# Fitting a nanobody to a β-sheet face of ribosomal protein uL18

A shallow patch of β-sheet gives a binder little to grip. On large ribosomal subunit protein uL18, this one mixed small, polar and hydrophobic side chains with a basic rim, so a nanobody had to bury surface while satisfying the polar groups it covered.

Target sequence: MSTKSRESQRVARHRRVRKKVRGVPERPRLAVFRSLRHISAQVIDDVSGKTLCAVTTASKEFRAAHPDAGNVQAAAKAGELIGKRMKEAGISAVVFDRGGYLYHGRVKAFAEGAREAGIEF

Starting nanobody: QVQLVESGGGLVQPRGSLRLSCAASGFTLSGWFDSWYRQAPGKEREMVSTIIDEEGATNYSDSVKGRFTISRDNAKNTVYLHMNSLKPEDTAVYYCNAYRDGVQPWGQGTQVTVSS

Modelled complex:
Amino acid sequence: MSTKSRESQRVARHRRVRKKVRGVPERPRLAVFRSLRHISAQVIDDVSGKTLCAVTTASKEFRAAHPDAGNVQAAAKAGELIGKRMKEAGISAVVFDRGGYLYHGRVKAFAEGAREAGIEF
Amino acid sequence: QVQLVESGGGLVQPRGSLRLSCAASGFTLSGWFDSWYRQAPGKEREMVSTIIDEEGATNYSDSVKGRFTISRDNAKNTVYLHMNSLKPEDTAVYYCNAYRDGVQPWGQGTQVTVSS
């Protein structure tokens, strides 16, 4: 058995994970972007291409309330905030698009915050 | 009135370059997400690139990563998309969009055609 077969299977799993997730109006896409100091997210209806709501830890309002925006506590608060914004917009379920980031640290804290706010995914 | 106007599209040869501009009027592009989308005939609109205003962090779709560069000039209230190594698959109408605090204006689009 060649190592190429094992590597081919790993590559195929990566391609499936990286397949374009797609949001519809009834279950839009919660797309996450993470930079060194910040986490941001948009809730997107991929049919219309519209952003239905969003959050960024880089905004002036967020930084005023959470001066250290680069930690897991700030990410959890951003998740809670986008969850509240989604509920205010009538959205209770999303397809989570973690943008190729691993599910740990700030991305995990963000996702858990959104779930604590009542969002299913 | 809030308006975004795209310009800079045109016909270009494969492996060529173009720079698109998106000029804002009636509001300031210091918003949260300033984005380029594109829509090829018969296809859905797809994200190409986003610049996240507070830090200027950038995000690119996999299909354009390494070939396109998004930037913003706050003095000109304009977002740019510098497109290099263009392919026929990049043929589309390119739209800019700005999102902040529930407001999401769109431009009218500019056509980019890469000859095959």
């Amino acid at each position: 058995m060649s190592t190429k077969s094992r590597e081919s299977q790993r590559v195929a799993r990566h391609r499936r994970v990286r397949k374009k997730v797609r949001g519809v109006p009834e279950r839009p896409r919660l797309a996450v972007f993470r930079s060194l100091r910040h986490i941001s997210a948009q809730v997107i209806d991929d049919v219309s291409g519209k952003t239905l709501c969003a959050v960024t830890t880089a905004s002036k309002e967020f930084r005023a309330a959470h001066p250290d925006a680069g930690n897991v506590q700030a990410a959890a608060k951003a998740g809670e905030l986008i969850g509240k914004r989604m509920k205010e917009a009538g959205i209770s379920a999303v397809v989570f698009d973690r943008g190729g980031y691993l599910y740990h640290g700030r991305v995990k804290a963000f996702a858990e915050g959104a779930r604590e706010a009542g969002i299913e995914f | 009135q809030v308006q975004l106007v795209e310009s800079g599209g045109g016909l270009v040869q494969p492996r060529g370059s173009l720079r698109l501009s998106c000029a804002a009027s009636g509001f300031t592009l210091s918003g949260w997400f300033d984005s380029w989308y594109r829509q090829a005939p018969g296809k859905e609109r797809e994200m190409v690139s986003t610049i996240i205003d507070e830090e200027g962090a950038t995000n690119y779709s996999d299909s354009v990563k390494g070939r396109f560069t998004i930037s913003r000039d706050n003095a000109k209230n304009t977002v740019y998309l510098h497109m290099n190594s263009l392919k026929p698959e990049d043929t589309a109408v390119y739209y800019c969009n700005a999102y902040r605090d529930g407001v999401q204006p769109w431009g009218q689009g500019t056509q980019v055609t890469v000859s095959s």

All structures and effects on binding here were computational predictions, not measurements. Numbering runs sequentially along each chain, and residues belong to the nanobody unless labelled as the target's. Each trial was compared with the parent sequence, the best design up to that point.

## Trial 1: p.Phe33Val, p.Glu54Tyr, p.Tyr99Trp

Phe33 in CDR1 lay against target Ser40, Ala41, Gln42 and Ala54, and Glu54 in CDR2 paired with target Arg63. Tyr99 in CDR3 covered target Thr51, Cys53 and Ala54, hydrogen-bonding to the last one's backbone. With these mutations applied, predicted binding was greatly reduced. No reliable pose emerged, and three contacts had been disturbed together, so none could be blamed alone.

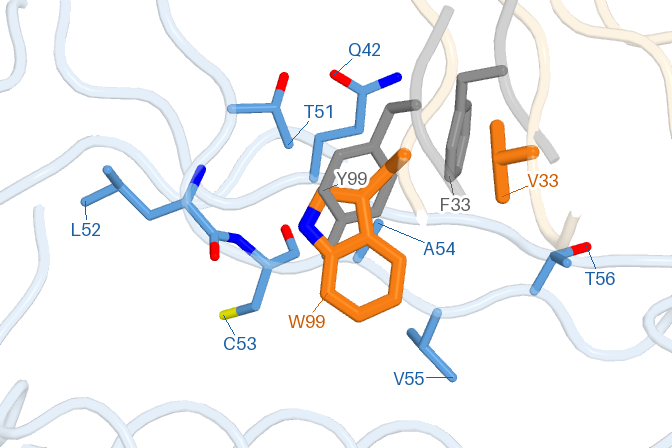
p.Phe33Val and p.Tyr99Trp near target Gln42 and Thr51 to Thr56, with old side chains gray, new ones orange and the target blue. Dashes in these pictures mark polar contacts in a single prediction; the discussion ignores those that don't recur across predictions.

## Trial 2: p.Asp34Asn, p.Glu54Asp, p.Tyr99Asn

Asp34 had no stable partner, while Glu54 held its salt bridge and Tyr99 its strand contacts. This set sharply weakened predicted affinity. The model could not place the nanobody confidently; asparagine at 99 probably offered too little surface to replace the ring.

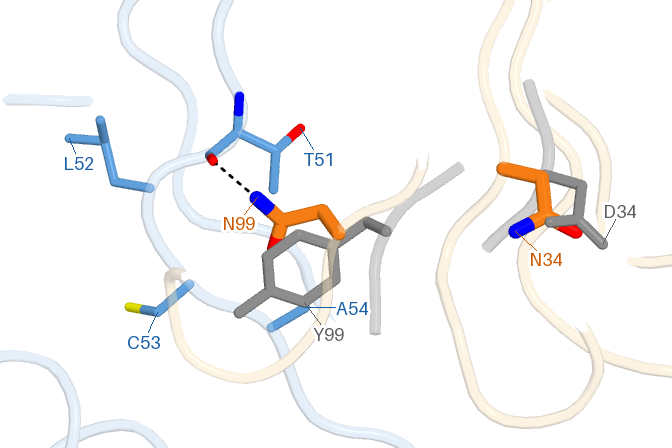
p.Tyr99Asn and p.Asp34Asn with target Thr51 to Ala54.

## Trial 3: p.Glu54Asp, p.Ala57Glu, p.Tyr99Val

Ala57 in CDR2 only grazed target Ser35; Glu54 and Tyr99 again engaged target Arg63 and the strand. The computed effect was unfavorable for binding. The pose was uncertain, but aspartate shortens the reach to the arginine, and valine lacks tyrosine's length and hydroxyl.

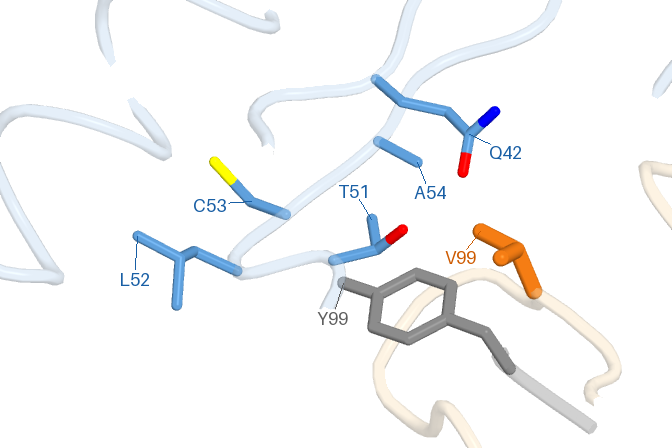
p.Tyr99Val with target Gln42 and Thr51 to Ala54.

## Trial 4: p.Phe33Gly, p.Glu55Thr, p.Tyr99Ser

Phe33 and Tyr99 both rested on the sheet, and Glu55 in CDR2 touched and hydrogen-bonded to target His38. Predicted binding went down steeply. No dependable complex formed, perhaps because both rings were removed with nothing to fill the space.

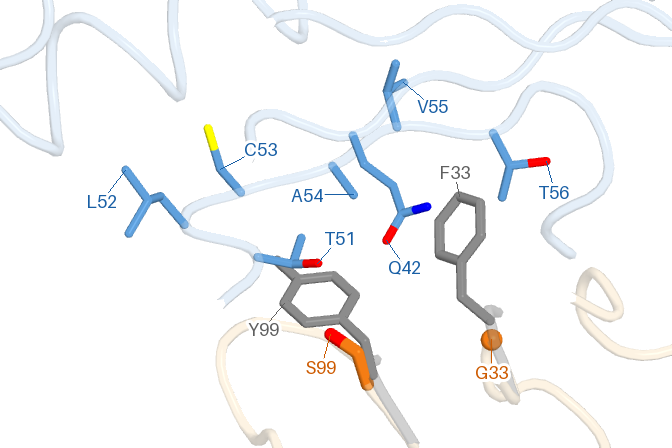
p.Tyr99Ser and p.Phe33Gly overlaid on the parent pose, with target Gln42 and Thr51 to Thr56.

## Trial 5: p.Trp32Leu, p.Glu54Ile, p.Asn59Asp

Trp32 in CDR1 spanned target Ala54, Val55, Thr56 and Ser59. Glu54 bridged to target Arg63, and Asn59 in CDR2 leaned on target Phe33. With these applied, modelled binding was reduced. The pose was unresolved; less packing, a lost ion pair or a charge beside the target's ring could each have contributed.

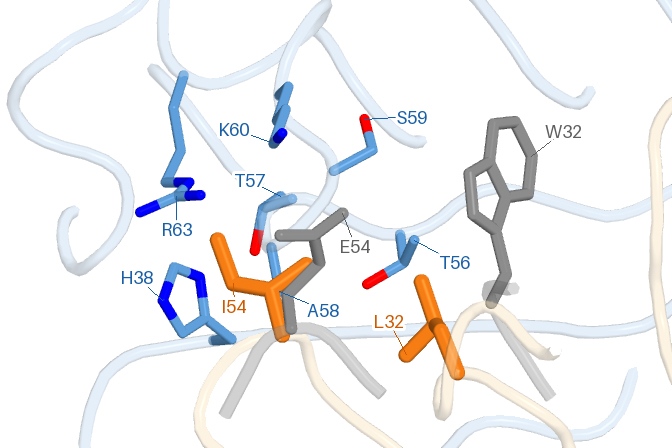
p.Trp32Leu and p.Glu54Ile overlaid on the parent pose, with target His38, Thr56, Ser59 and Arg63.

## Trial 6: p.Ile52Tyr, p.Glu55Asp, p.Ala57Thr

Within CDR2, Ile52 touched target Phe33, Glu55 engaged target His38, and Ala57 brushed target Ser35. These mutations improved predicted affinity and gave the new parent sequence.

The nanobody shifted. Tyr52 lay against target Thr56 and Ala58, Asp55 formed a salt bridge to target Arg37 while still touching His38, and Thr57 took up contact with target Phe33. Framework Met47 reached target Ile44, while Trp32 left target Thr56 and Ser59. CDR2 seemed to fit more broadly, though the credit could not be divided.

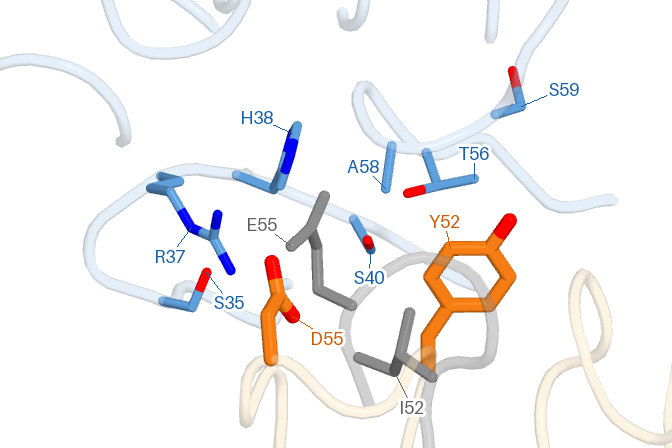
p.Glu55Asp and p.Ile52Tyr with target Arg37, His38, Thr56 and Ala58.

## Trial 7: p.Gly56Arg, p.Thr57Tyr, p.Asn97Arg

Gly56 skimmed target Ser35, Thr57 rested on target Phe33, and Asn97 in CDR3 made no lasting contact. The predicted effect was strongly unfavorable for binding. No convincing pose remained. Added arginines may have suited this basic target poorly, and tyrosine may have crowded the loop.

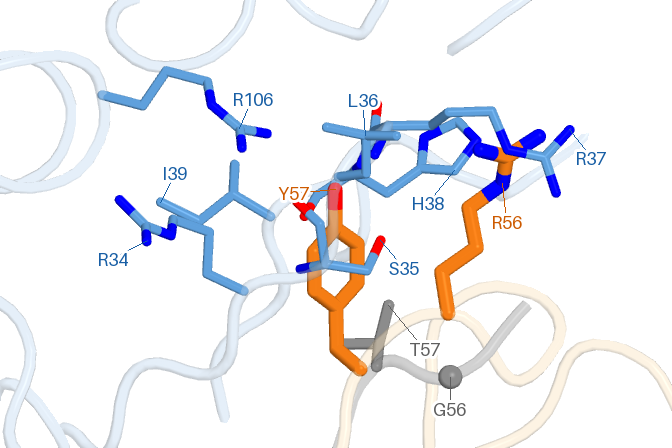
p.Thr57Tyr and p.Gly56Arg overlaid on the parent pose, with target Arg34, Ser35, Arg37 and Arg106.

## Trial 8: p.Tyr52Arg

Tyr52 lay against target Thr56 and Ala58. Computed binding went down sharply. This mutation alone cost the design a confident pose, suggesting that a flexible cation could not replace a ring on that uncharged surface.

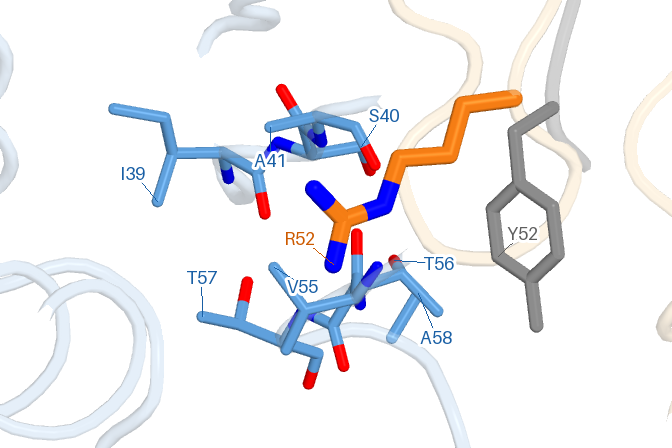
p.Tyr52Arg overlaid on the parent pose, with target Ser40, Thr56 and Ala58.

## Trial 9: p.Gly56Pro

Gly56, in the CDR2 turn, made only glancing contact with target Ser35. With p.Gly56Pro applied, predicted binding was enhanced, and the mutation joined the parent sequence. Proline touched the target just as lightly, so contacts did not explain the gain. It may have stiffened the turn in a useful shape.

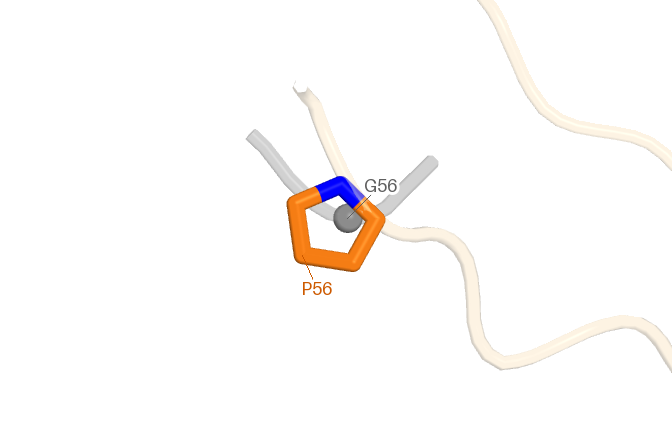
p.Gly56Pro, with no target residue close enough to draw.

## Trial 10: p.Val103Glu

Val103 in CDR3 had no persistent target contact. This mutation greatly weakened predicted affinity. Glutamate found no partner either, and Thr57 even gained a hydrogen bond to target Ser35. The contacts left the loss unexplained, although an effect on CDR3's shape was conceivable.

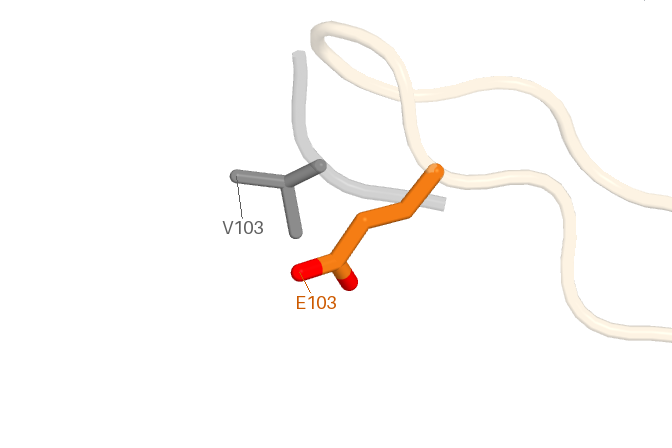
p.Val103Glu, with no target residue near enough to show.

## Trial 11: p.Thr50Arg, p.Tyr52Gln, p.Tyr99Arg

Thr50 touched target Phe33 and hydrogen-bonded to target Gln42. Tyr52 covered target Thr56, Ala58 and Ser59, and Tyr99 still lay on the strand. The modelled effect was highly unfavorable for binding. The complex lost definition, plausibly because long polar chains had replaced a compact contact and both rings.

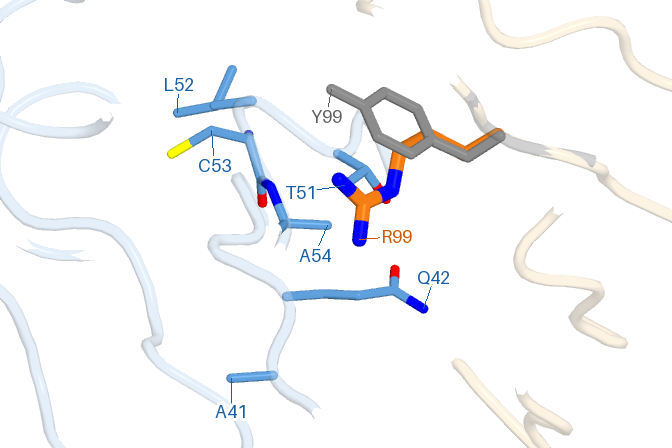
p.Tyr99Arg overlaid on the parent pose, with target Gln42 and Thr51 to Ala54.

## Trial 12: p.Thr50Met, p.Asp55Glu, p.Pro56Leu

Thr50 engaged target Phe33 and Gln42. Asp55 hydrogen-bonded to target Ser35 and paired with target Arg37, while Pro56 grazed that serine. Predicted binding fell a long way. Met50 merely brushed target Gln42, and Glu55 and Leu56 held no steady contacts. Methionine lacks the hydroxyl, and keeping the charge at 55 was apparently not enough in this altered turn.

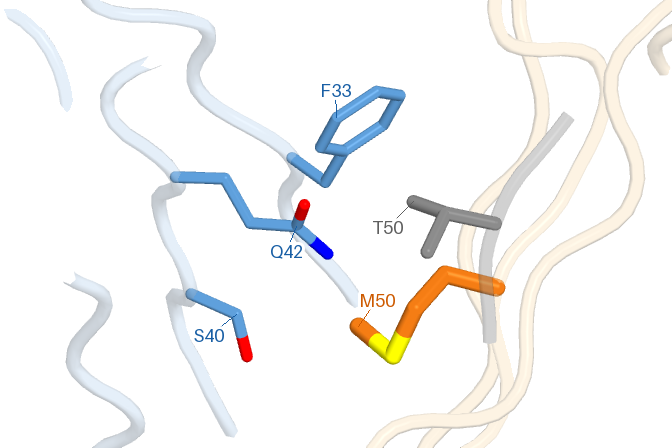
p.Thr50Met with target Phe33, Ser40 and Gln42.

## Trial 13: p.Thr50Ala, p.Asn59Thr, p.Asn97Tyr

Thr50 and Asn59 both touched target Phe33, hydrogen-bonding respectively to target Gln42 and the target Val32 backbone. Asn97 had no regular partner. With these applied, expected binding was much reduced. No trustworthy pose emerged; alanine could not keep its predecessor's hydrogen bond, and threonine at 59 may have been too short.

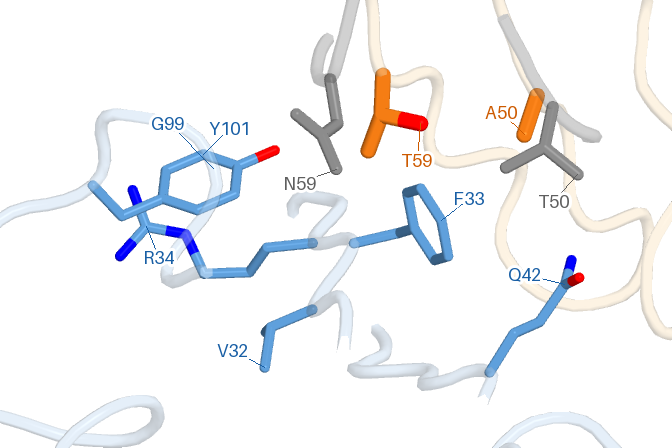
p.Asn59Thr and p.Thr50Ala overlaid on the parent pose, with target Val32, Phe33 and Gln42.

## Trial 14: p.Pro56Phe, p.Thr58Ile, p.Tyr99Lys

Pro56 skirted target Ser35, Thr58 hydrogen-bonded to target Tyr101, and Tyr99 covered target Thr51, Cys53 and Ala54. The combination severely weakened predicted affinity. The placement was uncertain, and losing either the proline's constraint or the tyrosine's packing could have mattered.

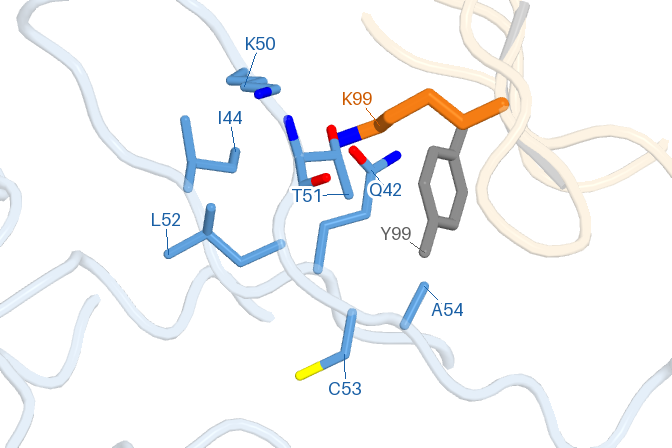
p.Tyr99Lys overlaid on the parent pose, with target Lys50, Thr51, Cys53 and Ala54.

## Trial 15: p.Phe33Pro, p.Ser35Asp, p.Asn59Leu

Phe33 rested on target Ser40, Gln42, Ala54 and Thr56, and Ser35 lightly touched target Gln42. Asn59 met target Phe33 and the target Val32 backbone. The computed effect was very unfavorable for binding. No firm pose was found. Proline may have distorted CDR1, and leucine could not supply the amide's hydrogen bond.

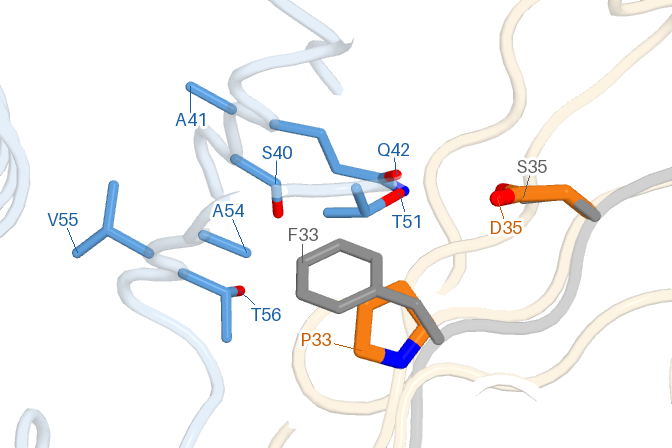
p.Phe33Pro and p.Ser35Asp overlaid on the parent pose, with target Ser40, Gln42, Ala54 and Thr56.

## Trial 16: p.Phe33Thr, p.Asp34Asn, p.Thr58Gly

Phe33 lay on target Ser40, Gln42, Ala54 and Thr56, Asp34 had no stable contact, and Thr58 bonded to target Tyr101. Predicted binding went up, and all three mutations entered the parent sequence.

The new residues touched little: Thr33 grazed target Gln42, Gly58 grazed target Phe33, and Asn34 stayed free. But the pose shifted, and Tyr52 left target Ala58 and Ser59 to contact target Phe33 and Ser40 and hydrogen-bond to target Gln42. Thr50 lost target Phe33. Shrinking residue 33 may have made room for Tyr52, an option absent from the earlier trims in trials 1 and 4, though no variant isolated this.

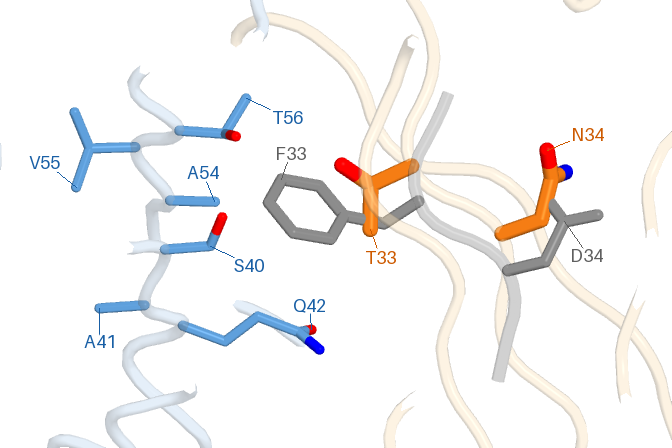
p.Phe33Thr and p.Asp34Asn with target Ser40, Gln42, Ala54 and Thr56.

## Trial 17: p.Tyr52Asp, p.Asp55Ser, p.Thr57Ile

Tyr52 now touched target Phe33, Ser40, Gln42 and Thr56. Asp55 engaged target Ser35 and His38, and Thr57 lay on target Phe33 and Ser35. With these applied, predicted binding was heavily reduced. The pose became unreliable, perhaps because a short carboxylate could not fill the tyrosine's place.

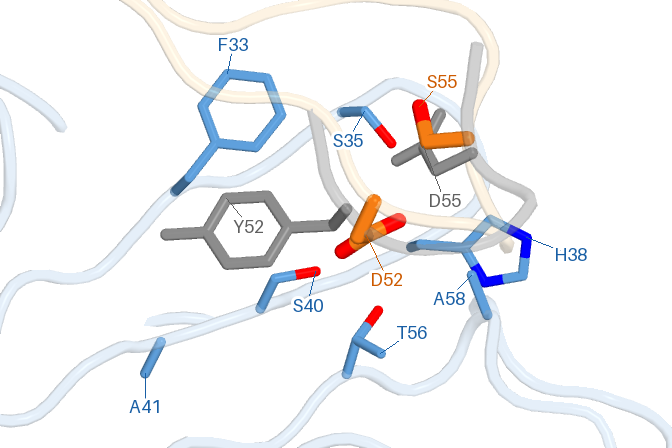
p.Tyr52Asp and p.Asp55Ser overlaid on the parent pose, with target Phe33, Ser35, His38 and Ser40.

## Trial 18: p.Tyr52Ile, p.Thr57Ala, p.Gly58Thr

These mutations restored starting residues. Tyr52 had been bonded to target Gln42, and it, Thr57 and, marginally, Gly58 had touched target Phe33. The reversions greatly weakened predicted affinity. No confident complex remained; residues tolerated at the start apparently no longer sufficed once the nanobody's own Phe33 was gone.

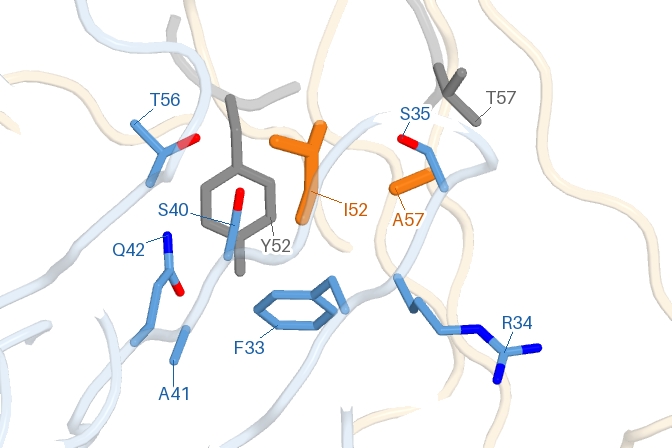
p.Tyr52Ile and p.Thr57Ala with target Phe33, Ser35, Ser40 and Gln42.

## Trial 19: p.Tyr99Lys

Tyr99 still covered target Thr51, Cys53 and Ala54. The predicted effect was strongly unfavorable for binding. This lone mutation left no reliable pose. Together with the other replacements at 99, all accompanied by further mutations, it suggested that the strand suited tyrosine's particular flat shape.

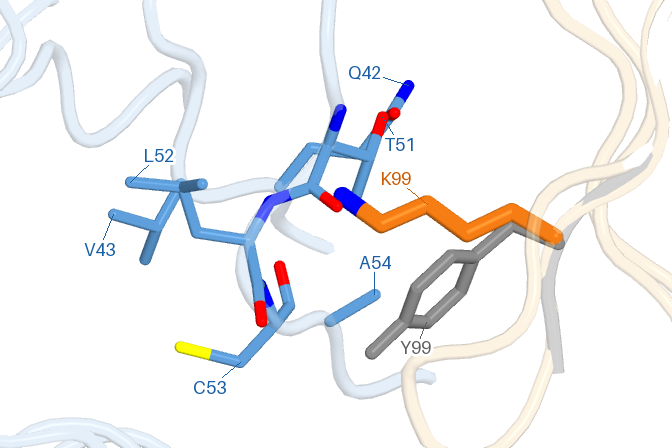
p.Tyr99Lys overlaid on the parent pose, with target Gln42, Thr51, Cys53 and Ala54.

## The final design

The best design came from trial 16 and carried p.Phe33Thr, p.Asp34Asn, p.Ile52Tyr, p.Glu55Asp, p.Gly56Pro, p.Ala57Thr and p.Thr58Gly. It was predicted to bind far better than the starting nanobody, with a confidently modelled interface.

Final sequence: QVQLVESGGGLVQPRGSLRLSCAASGFTLSGWTNSWYRQAPGKEREMVSTIYDEDPTGNYSDSVKGRFTISRDNAKNTVYLHMNSLKPEDTAVYYCNAYRDGVQPWGQGTQVTVSS

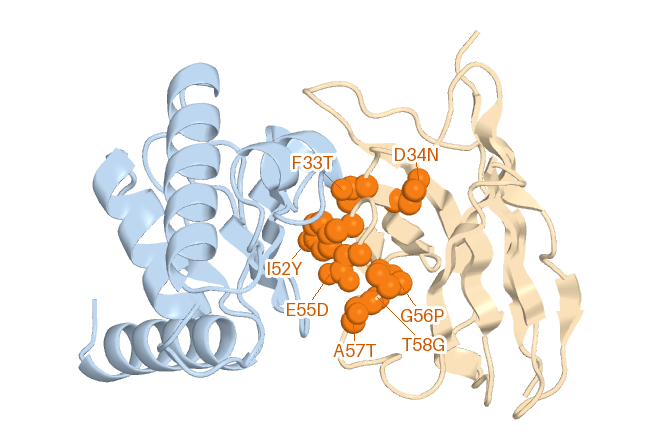
The final complex, with the target pale blue, the nanobody pale orange and the changed side chains as orange spheres.

## What this target wanted

The predictions favored two tyrosines on the sheet: Tyr52 among target Phe33, Ser40, Gln42 and Thr56, and Tyr99 across target Thr51, Cys53 and Ala54.

Around them, the preferred design used short polar side chains, although these were never tested singly. Thr50 hydrogen-bonded to target Gln42, Asp55 engaged target Ser35 and His38, Thr57 and Asn59 leaned on target Phe33, and Asp53 touched target Ser59. At the edges, Gln104 hydrogen-bonded to target Thr51 and framework Glu44 paired with target Arg22. Proline was favored over glycine at 56, and a small residue at 33 was favored in company with Tyr52.

The clearest things to avoid, each predicted to be costly alone, were arginine at 52, lysine at 99 and glutamate at 103. The last of these, like Pro56, showed that a residue could matter to the prediction while making little or no contact with the target.